Side-chain edits in an antibody Fv modelled against HSDR_N

The target is the N terminus of a type I restriction enzyme R protein (HSDR_N) from Bacteroidota.

Target sequence: MTELVQLNFSEKYQIRLKQAQDKLYIFCLIRKKWFVYTPEEWVRQHVLNYLITDLGYSTSAIALEVIVPITGMKKRADIVIYQKEKPLIMVECKAPHIGITQATFDQIARYNIILGSQFLMVTNGLNHFYCMMDFEQKRYNFLKELPKI

Starting Fv, numbered sequentially along each chain: VH: DVQLQESGPSLVKPSQTLSLTCSVTGDSITFNPWSWIRKFPGNRLEYMGYVDYDGDTDYNPSLKSRISITRDTSKNQYYLDLNSVTTEDTATYYCANFNFDYWGQGTLVTVSA VL: DIVLTQSPATLSVTPGNSVSLSCRASQSIFGNLHWYQQKSHESPRLLIKYADDRASGIPSRFRGRGRGTRFRLSINSVETEDFGMYFCQQQVILPTTFGGGTKLEIK

Backbone model:
Amino acid sequence: MTELVQLNFSEKYQIRLKQAQDKLYIFCLIRKKWFVYTPEEWVRQHVLNYLITDLGYSTSAIALEVIVPITGMKKRADIVIYQKEKPLIMVECKAPHIGITQATFDQIARYNIILGSQFLMVTNGLNHFYCMMDFEQKRYNFLKELPKI
Amino acid sequence: DVQLQESGPSLVKPSQTLSLTCSVTGDSITFNPWSWIRKFPGNRLEYMGYVDYDGDTDYNPSLKSRISITRDTSKNQYYLDLNSVTTEDTATYYCANFNFDYWGQGTLVTVSA
Amino acid sequence: DIVLTQSPATLSVTPGNSVSLSCRASQSIFGNLHWYQQKSHESPRLLIKYADDRASGIPSRFRGRGRGTRFRLSINSVETEDFGMYFCQQQVILPTTFGGGTKLEIK
Repeated sequence: MTELVQLNFSEKYQIRLKQAQDKLYIFCLIRKKWFVYTPEEWVRQHVLNYLITDLGYSTSAIALEVIVPITGMKKRADIVIYQKEKPLIMVECKAPHIGITQATFDQIARYNIILGSQFLMVTNGLNHFYCMMDFEQKRYNFLKELPKI
Repeated sequence: DVQLQESGPSLVKPSQTLSLTCSVTGDSITFNPWSWIRKFPGNRLEYMGYVDYDGDTDYNPSLKSRISITRDTSKNQYYLDLNSVTTEDTATYYCANFNFDYWGQGTLVTVSA
Repeated sequence: DIVLTQSPATLSVTPGNSVSLSCRASQSIFGNLHWYQQKSHESPRLLIKYADDRASGIPSRFRGRGRGTRFRLSINSVETEDFGMYFCQQQVILPTTFGGGTKLEIK
């Protein structure tokens, strides 16, 4: 039996899991599909529930796997929340065993120069980090929380 | 106020298909999953399955080959079909939302020759 | 499937006394246990969600606790309307499952 890691999120999210053919599956409420369970997907589904349930964002405002065209390469933003058709929040999800470093933020900030979201979140499900972009000064400032709708 | 109401026959013969309707008022069935549950004589509850957003379904493996749950969003109704019934399918059938905080009144279905 | 085992099967009590009902899960479900009441000829009624969170309109004499594999529902000063069946339920891993129930009856 796969052991679920308890994350630093509410335990009251309705995350769907099922066992099938010797594999554990997890349901994505945005993509409306079952995926083979991974620790990163577990984190992602918690983040999605946090954004919707705790912060109040509409599912229609949330996009996954958003392509960010960066010079000769295409990178994908894990989660992007839009407000009035503009990106508001960009989120990067990591598996719980992966540490979050300054390099992580620098990389995401580079992607966000193209995307233009005002807020960033990086999480491994145990530690959550939030920041606000300052595009004029080309830097970011850490926050205690993301904005609520 | 959300309300659910089961309807359908109270008596079904063995080998036939048991077909029930759940009518939902006070909320749209379009965007949330909606479930069927049954209670056997002796007070054992069994989850049967749900129909989800966009019509996707999940069924209890114990019923997988016999069960079908469908919906009609224009009528705000969802349906249970249970094929090839036996007397062991005699139970009170409930519809409920996914979180089980709203339940129908239940309908007793007896499977008897 | 996650098996929920309720005990006792029947609990006889004089109104005014307090009782405690037990539910054990076959594997950890964290705090994801829900309690329902079903009186004769009625539908199940949600009492407690997520082990300890009373549903809307549920009297404070109903209290839930537990985590992991062991859960309890307490009823302080049982009232005559409290008699009936009590079920625990989990929805961590599908299929969702229910306990076998505890019948609370007048002594």

All structures here are computed, and every statement about binding is a prediction drawn from a modelled interface, not a measurement.

The first mutant carries VL Phe30→Tyr, and its predicted affinity falls sharply. In the starting design, which serves as the baseline, this CDR-L1 phenylalanine rests against target Leu4 and Gln6. Tyrosine adds a polar hydroxyl that may be difficult to accommodate there, although the mutant yields no reliable bound structure in which to check. The baseline is unchanged.

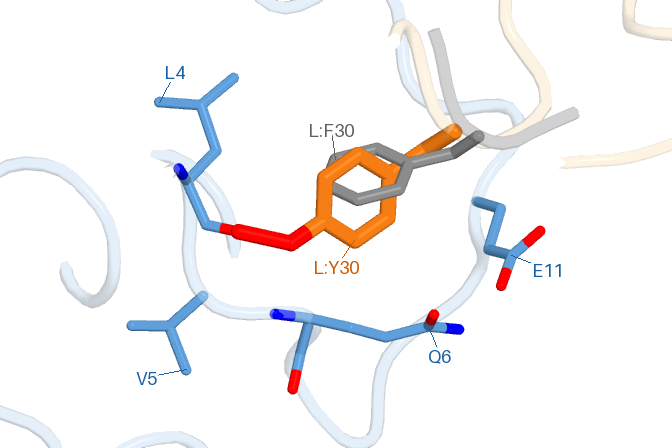
VL Phe30→Tyr beside target Leu4, Val5, Gln6 and Glu11, with the old side chain in gray, the new one in orange and target residues in blue. Dashes in these pictures mark polar contacts in a single prediction; only those that persist from model to model count as bonds in the text.

Put simply, VL Ile93→Val is expected to make the Fv hold the target much less tightly. Ile93, in CDR-L3, lies against Leu17 and Lys18 on a target strand. Valine keeps the branched shape but is one carbon shorter, so it may fail to fill the same space. Its contacts cannot be modelled with confidence, and isoleucine stays.

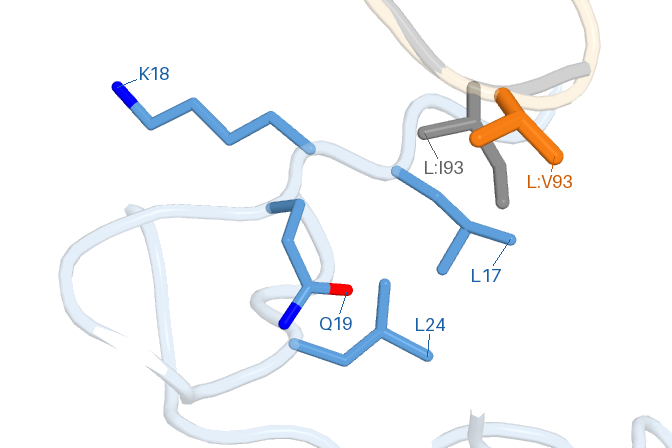
VL Ile93→Val, laid onto the baseline pose, near target Leu17, Lys18 and Gln19.

Our calculations indicate that VH Tyr53→Arg strongly disfavors complex formation. The CDR-H2 tyrosine leans on target Lys32, and arginine would bring a second positive charge close to that lysine. Repulsion is plausible but remains an inference, since the mutant has no dependable placement on the target. The edit is dropped.

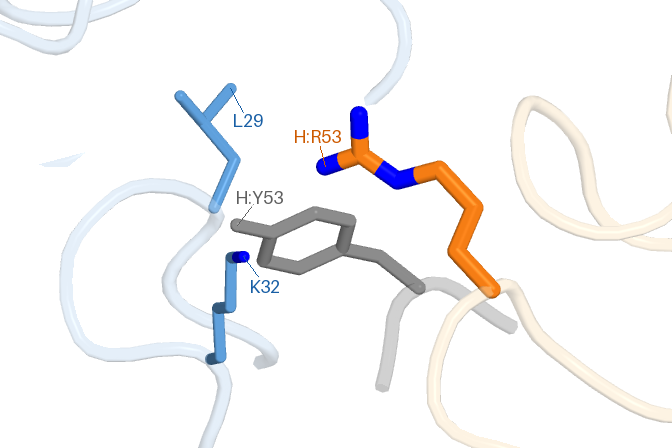
VH Tyr53→Arg near target Leu29 and Lys32.

With VH Tyr53→Phe, predicted affinity worsens. Phenylalanine preserves the ring that meets target Lys32 and removes only the hydroxyl, yet the bound arrangement again becomes uncertain. A ring alone is evidently insufficient, and the baseline contacts show no hydrogen bond that would explain the loss. This edit is also discarded.

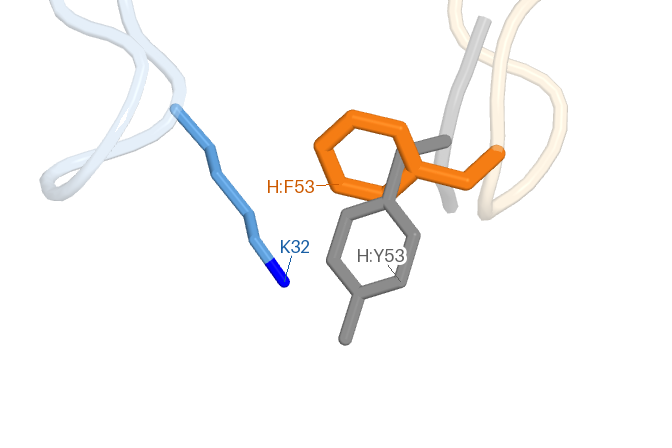
VH Tyr53→Phe beside target Lys32.

VH Tyr53→Ala is predicted to loosen the Fv's grip considerably. Alanine replaces the side chain that lies along target Lys32 with a methyl group, giving up both bulk and polarity. Without a trustworthy model of the complex, the loss cannot be assigned to either property. The starting design remains the baseline.

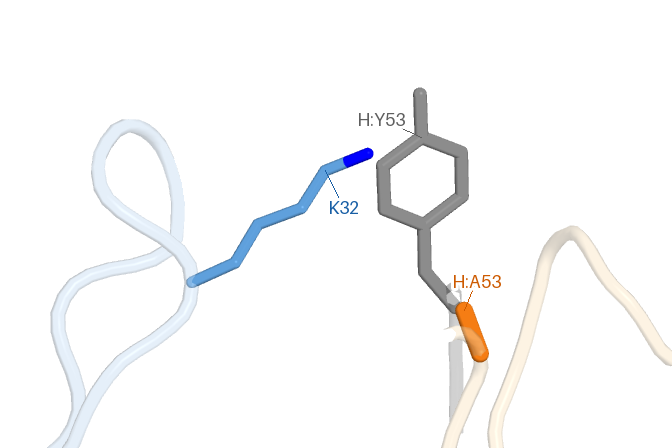
VH Tyr53→Ala beside target Lys32.

The calculations indicate that VL Gly31→Ala favors complex formation. Both glycine and alanine only graze target Glu11 from this CDR-L1 position, so the contacts do not explain the gain. Alanine permits fewer backbone conformations and may steady the loop that presents VL Phe30. This mutant becomes the baseline.

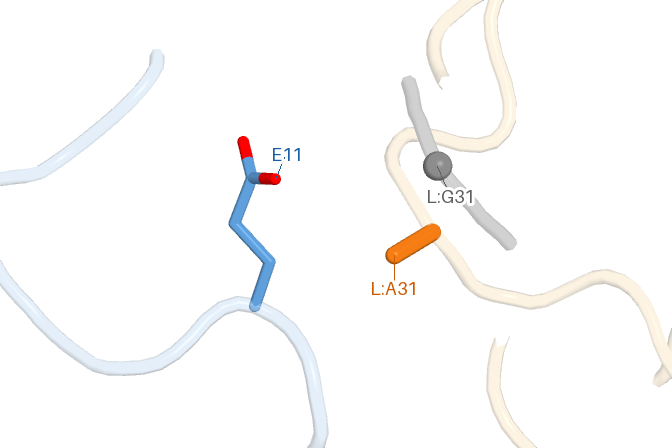
VL Gly31→Ala beside target Glu11.

The next mutant introduces VH Tyr53→Ser, and predicted affinity improves. Serine makes only marginal contact with target Lys32, so the packing supplied by tyrosine is dispensable in this design. A small polar residue may suit the site, but the contacts do not show why serine fares so differently from alanine. The earlier edits at this position also lacked VL Ala31, which limits the comparison. Ser53 is carried forward.

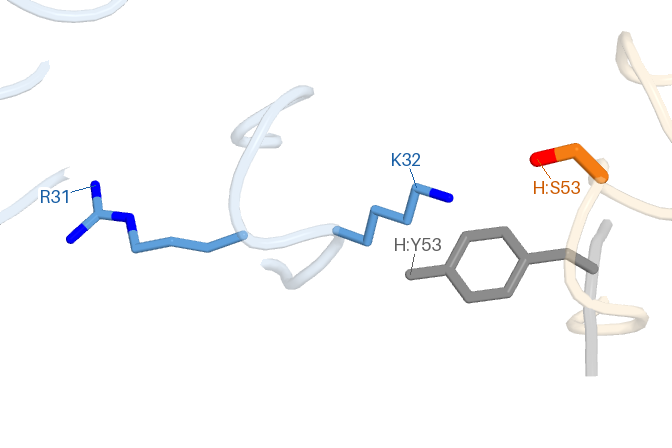
VH Tyr53→Ser near target Arg31 and Lys32.

On this new baseline, VL Phe30→Tyr is expected to make the Fv bind less tightly. Phe30 now sits against target Leu4, Gln6 and the helix residue Trp42. Tyrosine keeps the Leu4 contact and forms a hydrogen bond to its backbone, but gives up the other two. Elsewhere, VH Tyr50 switches its hydrogen bond from target Arg16 to Trp34, and VH Phe98 and VL Ile93 lose contact with target Gln14 and Leu17, respectively. New interactions, including a salt bridge from VH Asp54 to target Lys33, apparently fail to compensate. The edit is not retained.

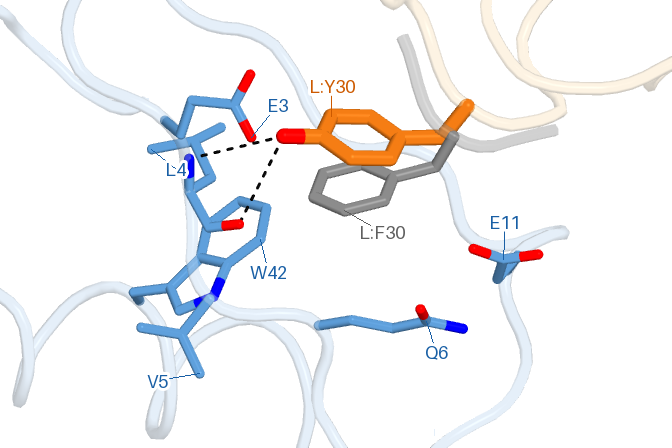
VL Phe30→Tyr among target Leu4, Gln6, Glu11 and Trp42.

Our calculations suggest that VL Phe30→Leu/Asn32→Pro is roughly neutral toward complex formation. Leu30 contacts target Leu4 but not Gln6 or Trp42. Asn32 lightly brushes target Glu11 and Tyr13, whereas proline has no persistent partner. Meanwhile, VL Tyr50 gains a hydrogen bond to the backbone of target Lys12, and VL Ile93 gains contact with target Lys18. These changes may offset one another, and the baseline stands.

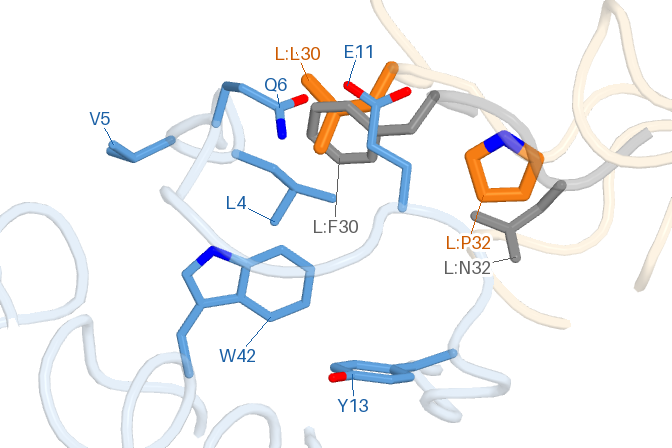
VL Phe30→Leu/Asn32→Pro near target Leu4, Gln6, Glu11, Tyr13 and Trp42.

For VL Phe30→Leu alone, predicted affinity rises. Leucine maintains the contacts with target Leu4, Gln6 and Trp42, so the patch does not require an aromatic ring and may fit a compact, branched side chain better. Comparison with the preceding mutant suggests that Pro32 cancels this benefit, perhaps by constraining CDR-L1 so that Leu30 cannot reach all its partners. Leu30 joins the baseline.

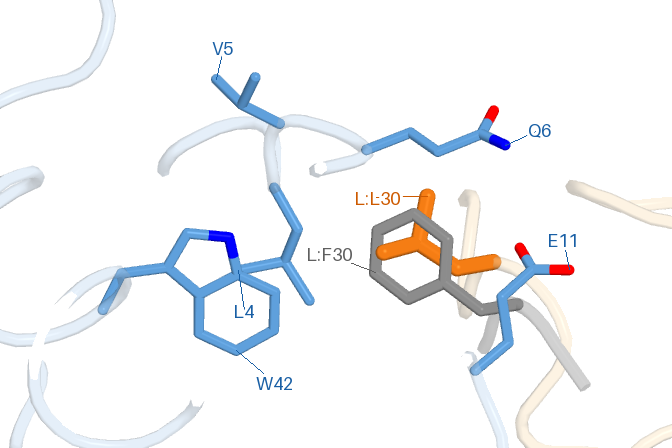
VL Phe30→Leu among target Leu4, Gln6 and Trp42.

In the model, VL Leu30→Met/Leu94→Val makes the Fv hold the target less tightly. Met30 loses leucine's close packing and only skims target Glu11 and Trp42. In CDR-L3, Val94 preserves the backbone hydrogen bond with target Leu17 and the contacts with Lys18 and Trp34, and adds packing against Leu17. VH Tyr50 again trades target Arg16 for Trp34, while VL Gln27 leaves target Met1. The local losses point toward methionine, but the two edits are not tested separately, and neither is kept.

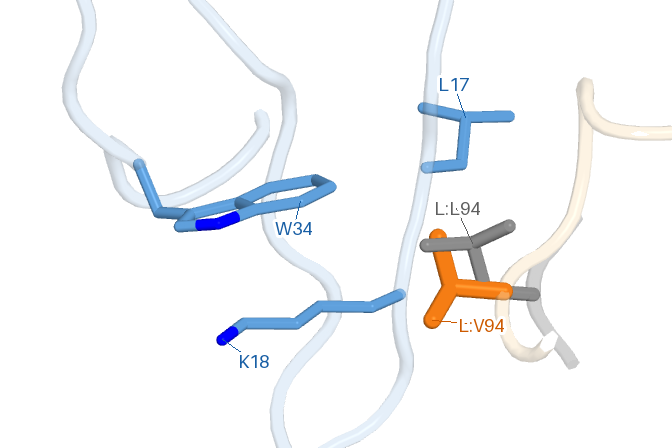
VL Leu94→Val beside target Leu17, Lys18 and Trp34.

The calculations indicate that VL Tyr50→Lys disfavors complex formation. This CDR-L2 tyrosine covers Lys12 and Tyr13 in a target loop. Lysine still touches Lys12, but exchanges the packing on Tyr13 for a hydrogen bond to its backbone. VL Asp53 loses its salt bridge to target Lys12 and VH Asn99 its hydrogen bond to target Gln14, although VH Asp52 gains a salt bridge to target Arg16. A flexible cation is probably a poor substitute for a flat ring next to the target's own lysine. The baseline keeps tyrosine.

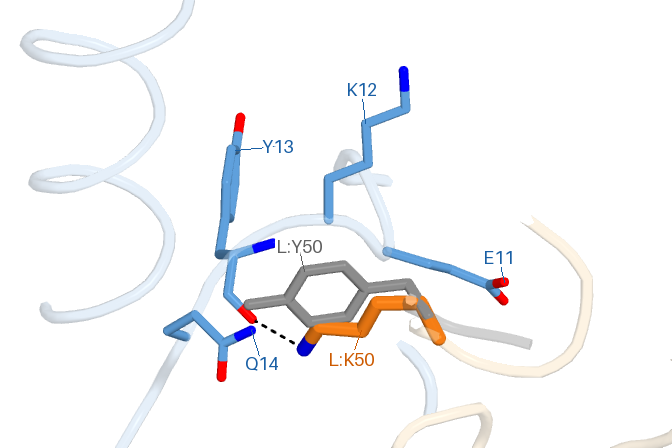
VL Tyr50→Lys beside target Glu11, Lys12, Tyr13 and Gln14.

The following mutant combines VH Tyr50→Phe/VL Leu30→Tyr, and predicted affinity drops steeply. Lacking the hydroxyl, VH Phe50 in CDR-H2 cannot hydrogen bond to target Arg16 and makes only faint contact with Trp34. VL Tyr30 again engages target Leu4 and its backbone at the expense of Gln6 and Trp42. A new hydrogen bond from VH Asn99 to target Arg16 does not rescue the mutant. Since Tyr30 is already unfavorable in earlier designs, the separate cost of VH Phe50 is unknown. Both edits are set aside.

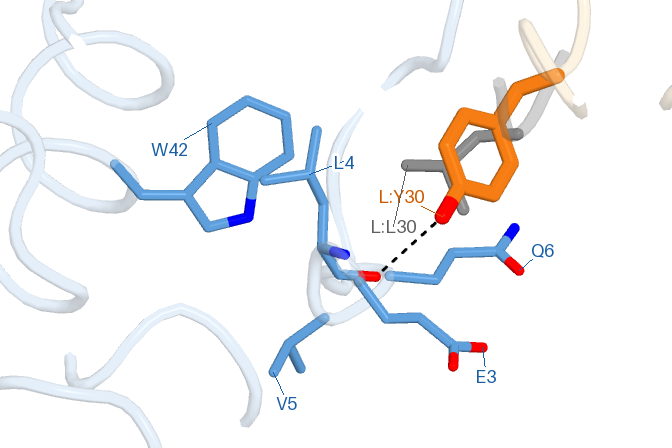
VL Leu30→Tyr among target Leu4, Gln6 and Trp42.

VL Tyr50→Gly/Leu94→Ile is expected to leave the Fv far less tightly bound. Glycine removes the side chain covering target Lys12 and Tyr13. Isoleucine moves a branch closer to the backbone at position 94, where leucine forms a main-chain hydrogen bond with target Leu17 and rests on Lys18 and Trp34. Either change could be disruptive, and the modelled complex is too uncertain to distinguish them. The baseline does not change.

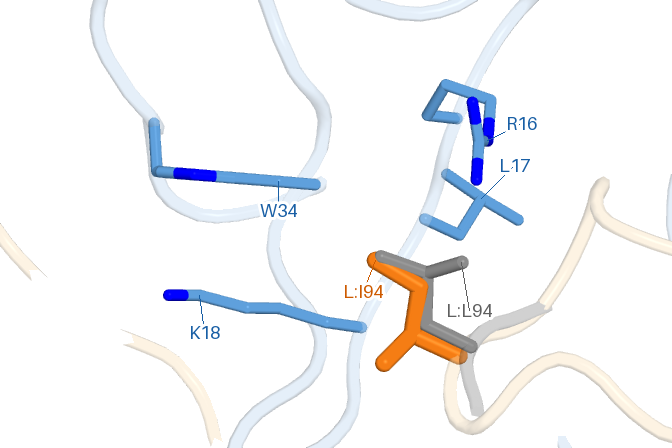
VL Leu94→Ile near target Arg16, Leu17, Lys18 and Trp34.

Our calculations indicate that VH Phe98→Asn/VL Tyr50→Arg weighs heavily against complex formation. Phe98, in CDR-H3, lies against target Gln14 and Arg16, and asparagine offers a much smaller, polar surface. VL Arg50 would put a positive charge beside target Lys12, as lysine does. No credible bound structure emerges, so both explanations are tentative, and neither edit goes forward.

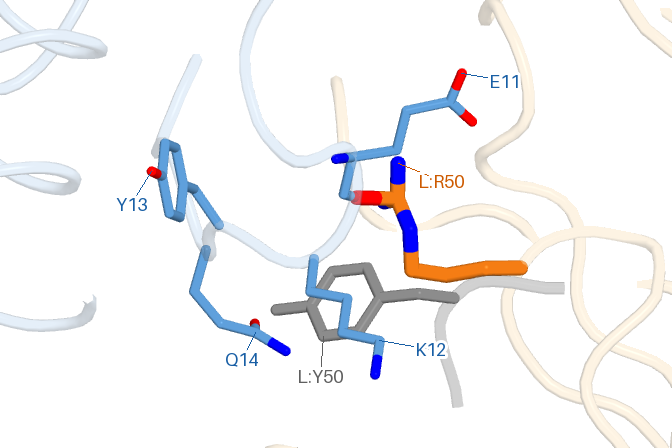
VL Tyr50→Arg near target Glu11, Lys12, Tyr13 and Gln14.

With VH Phe98→Met, predicted affinity is about the same. Methionine keeps the contact with target Arg16 and loses the one with Gln14. A sizeable nonpolar side chain against the arginine therefore seems sufficient, even without a ring. As there is no clear gain, Phe98 remains in the baseline.

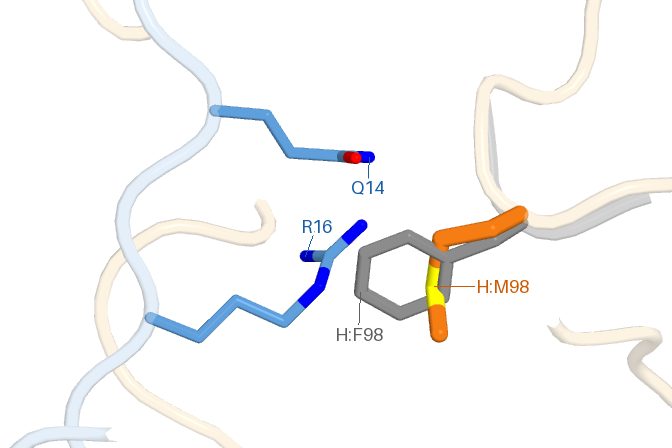
VH Phe98→Met beside target Gln14 and Arg16.

VH Pro33→Glu/VL Tyr50→Phe is predicted to make the Fv bind more tightly. In CDR-H1, proline scarcely reaches target Arg16, whereas glutamate forms a salt bridge with it. VL Phe50 preserves the ring contacts with target Lys12 and Tyr13 and extends them to Gln14. VL Gln91 also now packs against and hydrogen bonds to target Gln14, while VH Asn99 loses its bond to that residue and VL Asp53 its salt bridge to target Lys12. Both edits make chemical sense, but their contributions cannot be separated. They are adopted together.

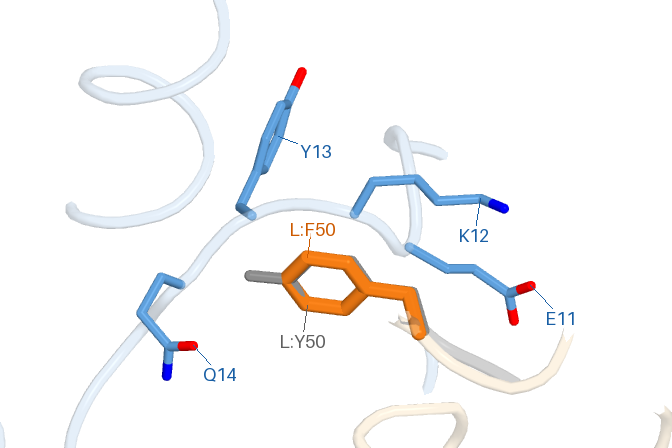
VL Tyr50→Phe beside target Glu11, Lys12, Tyr13 and Gln14.

This last mutant is the best design overall, with a confidently modelled interface and much stronger predicted binding than the starting Fv. It carries VH Pro33→Glu/Tyr53→Ser and VL Phe30→Leu/Gly31→Ala/Tyr50→Phe.

Final sequence: VH: DVQLQESGPSLVKPSQTLSLTCSVTGDSITFNEWSWIRKFPGNRLEYMGYVDSDGDTDYNPSLKSRISITRDTSKNQYYLDLNSVTTEDTATYYCANFNFDYWGQGTLVTVSA VL: DIVLTQSPATLSVTPGNSVSLSCRASQSILANLHWYQQKSHESPRLLIKFADDRASGIPSRFRGRGRGTRFRLSINSVETEDFGMYFCQQQVILPTTFGGGTKLEIK

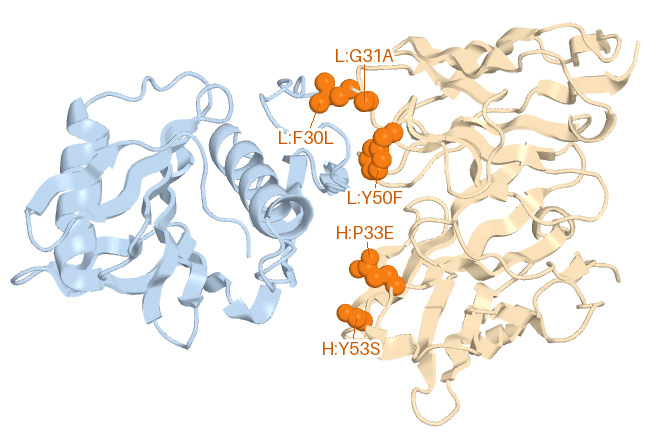
The final complex, with the target in pale blue, the Fv in pale orange and side chains that differ from the starting design as orange spheres.

Taken together, the predictions favor a binder that pairs the target's basic residues with acidic partners and covers the neighbouring surface with well-fitted nonpolar side chains. Target Arg16 receives a salt bridge from VH Glu33, a hydrogen bond from VH Tyr50 and packing from VH Phe98, for which methionine is an acceptable substitute. VH Asp58 and VL Asp52 pair with target Lys18 and Lys12, respectively, and framework residue VL Arg67 engages target Glu11 and Gln6, although these positions are never varied.

In VL, the predictions favor leucine at position 30 against target Leu4, Gln6 and Trp42, alanine at 31, and an uncharged aromatic ring at 50 over target Lys12 to Gln14. CDR-L3 meets the target strand through backbone hydrogen bonds from Val92 and Leu94 to target Leu17, with Ile93 covering that same residue and Leu94 resting on target Trp34. At VH 53, near target Lys32, serine is preferred, for reasons the contacts leave open.

The models argue against tyrosine at VL 30, proline at VL 32, shortening VL Ile93, and positive charge at VL 50. Arginine, phenylalanine and alanine at VH 53 are likewise disfavored in the starting design. At both VL 30 and VL 50, a new hydrogen bond to the target backbone does not appear to repay the packing lost in making it.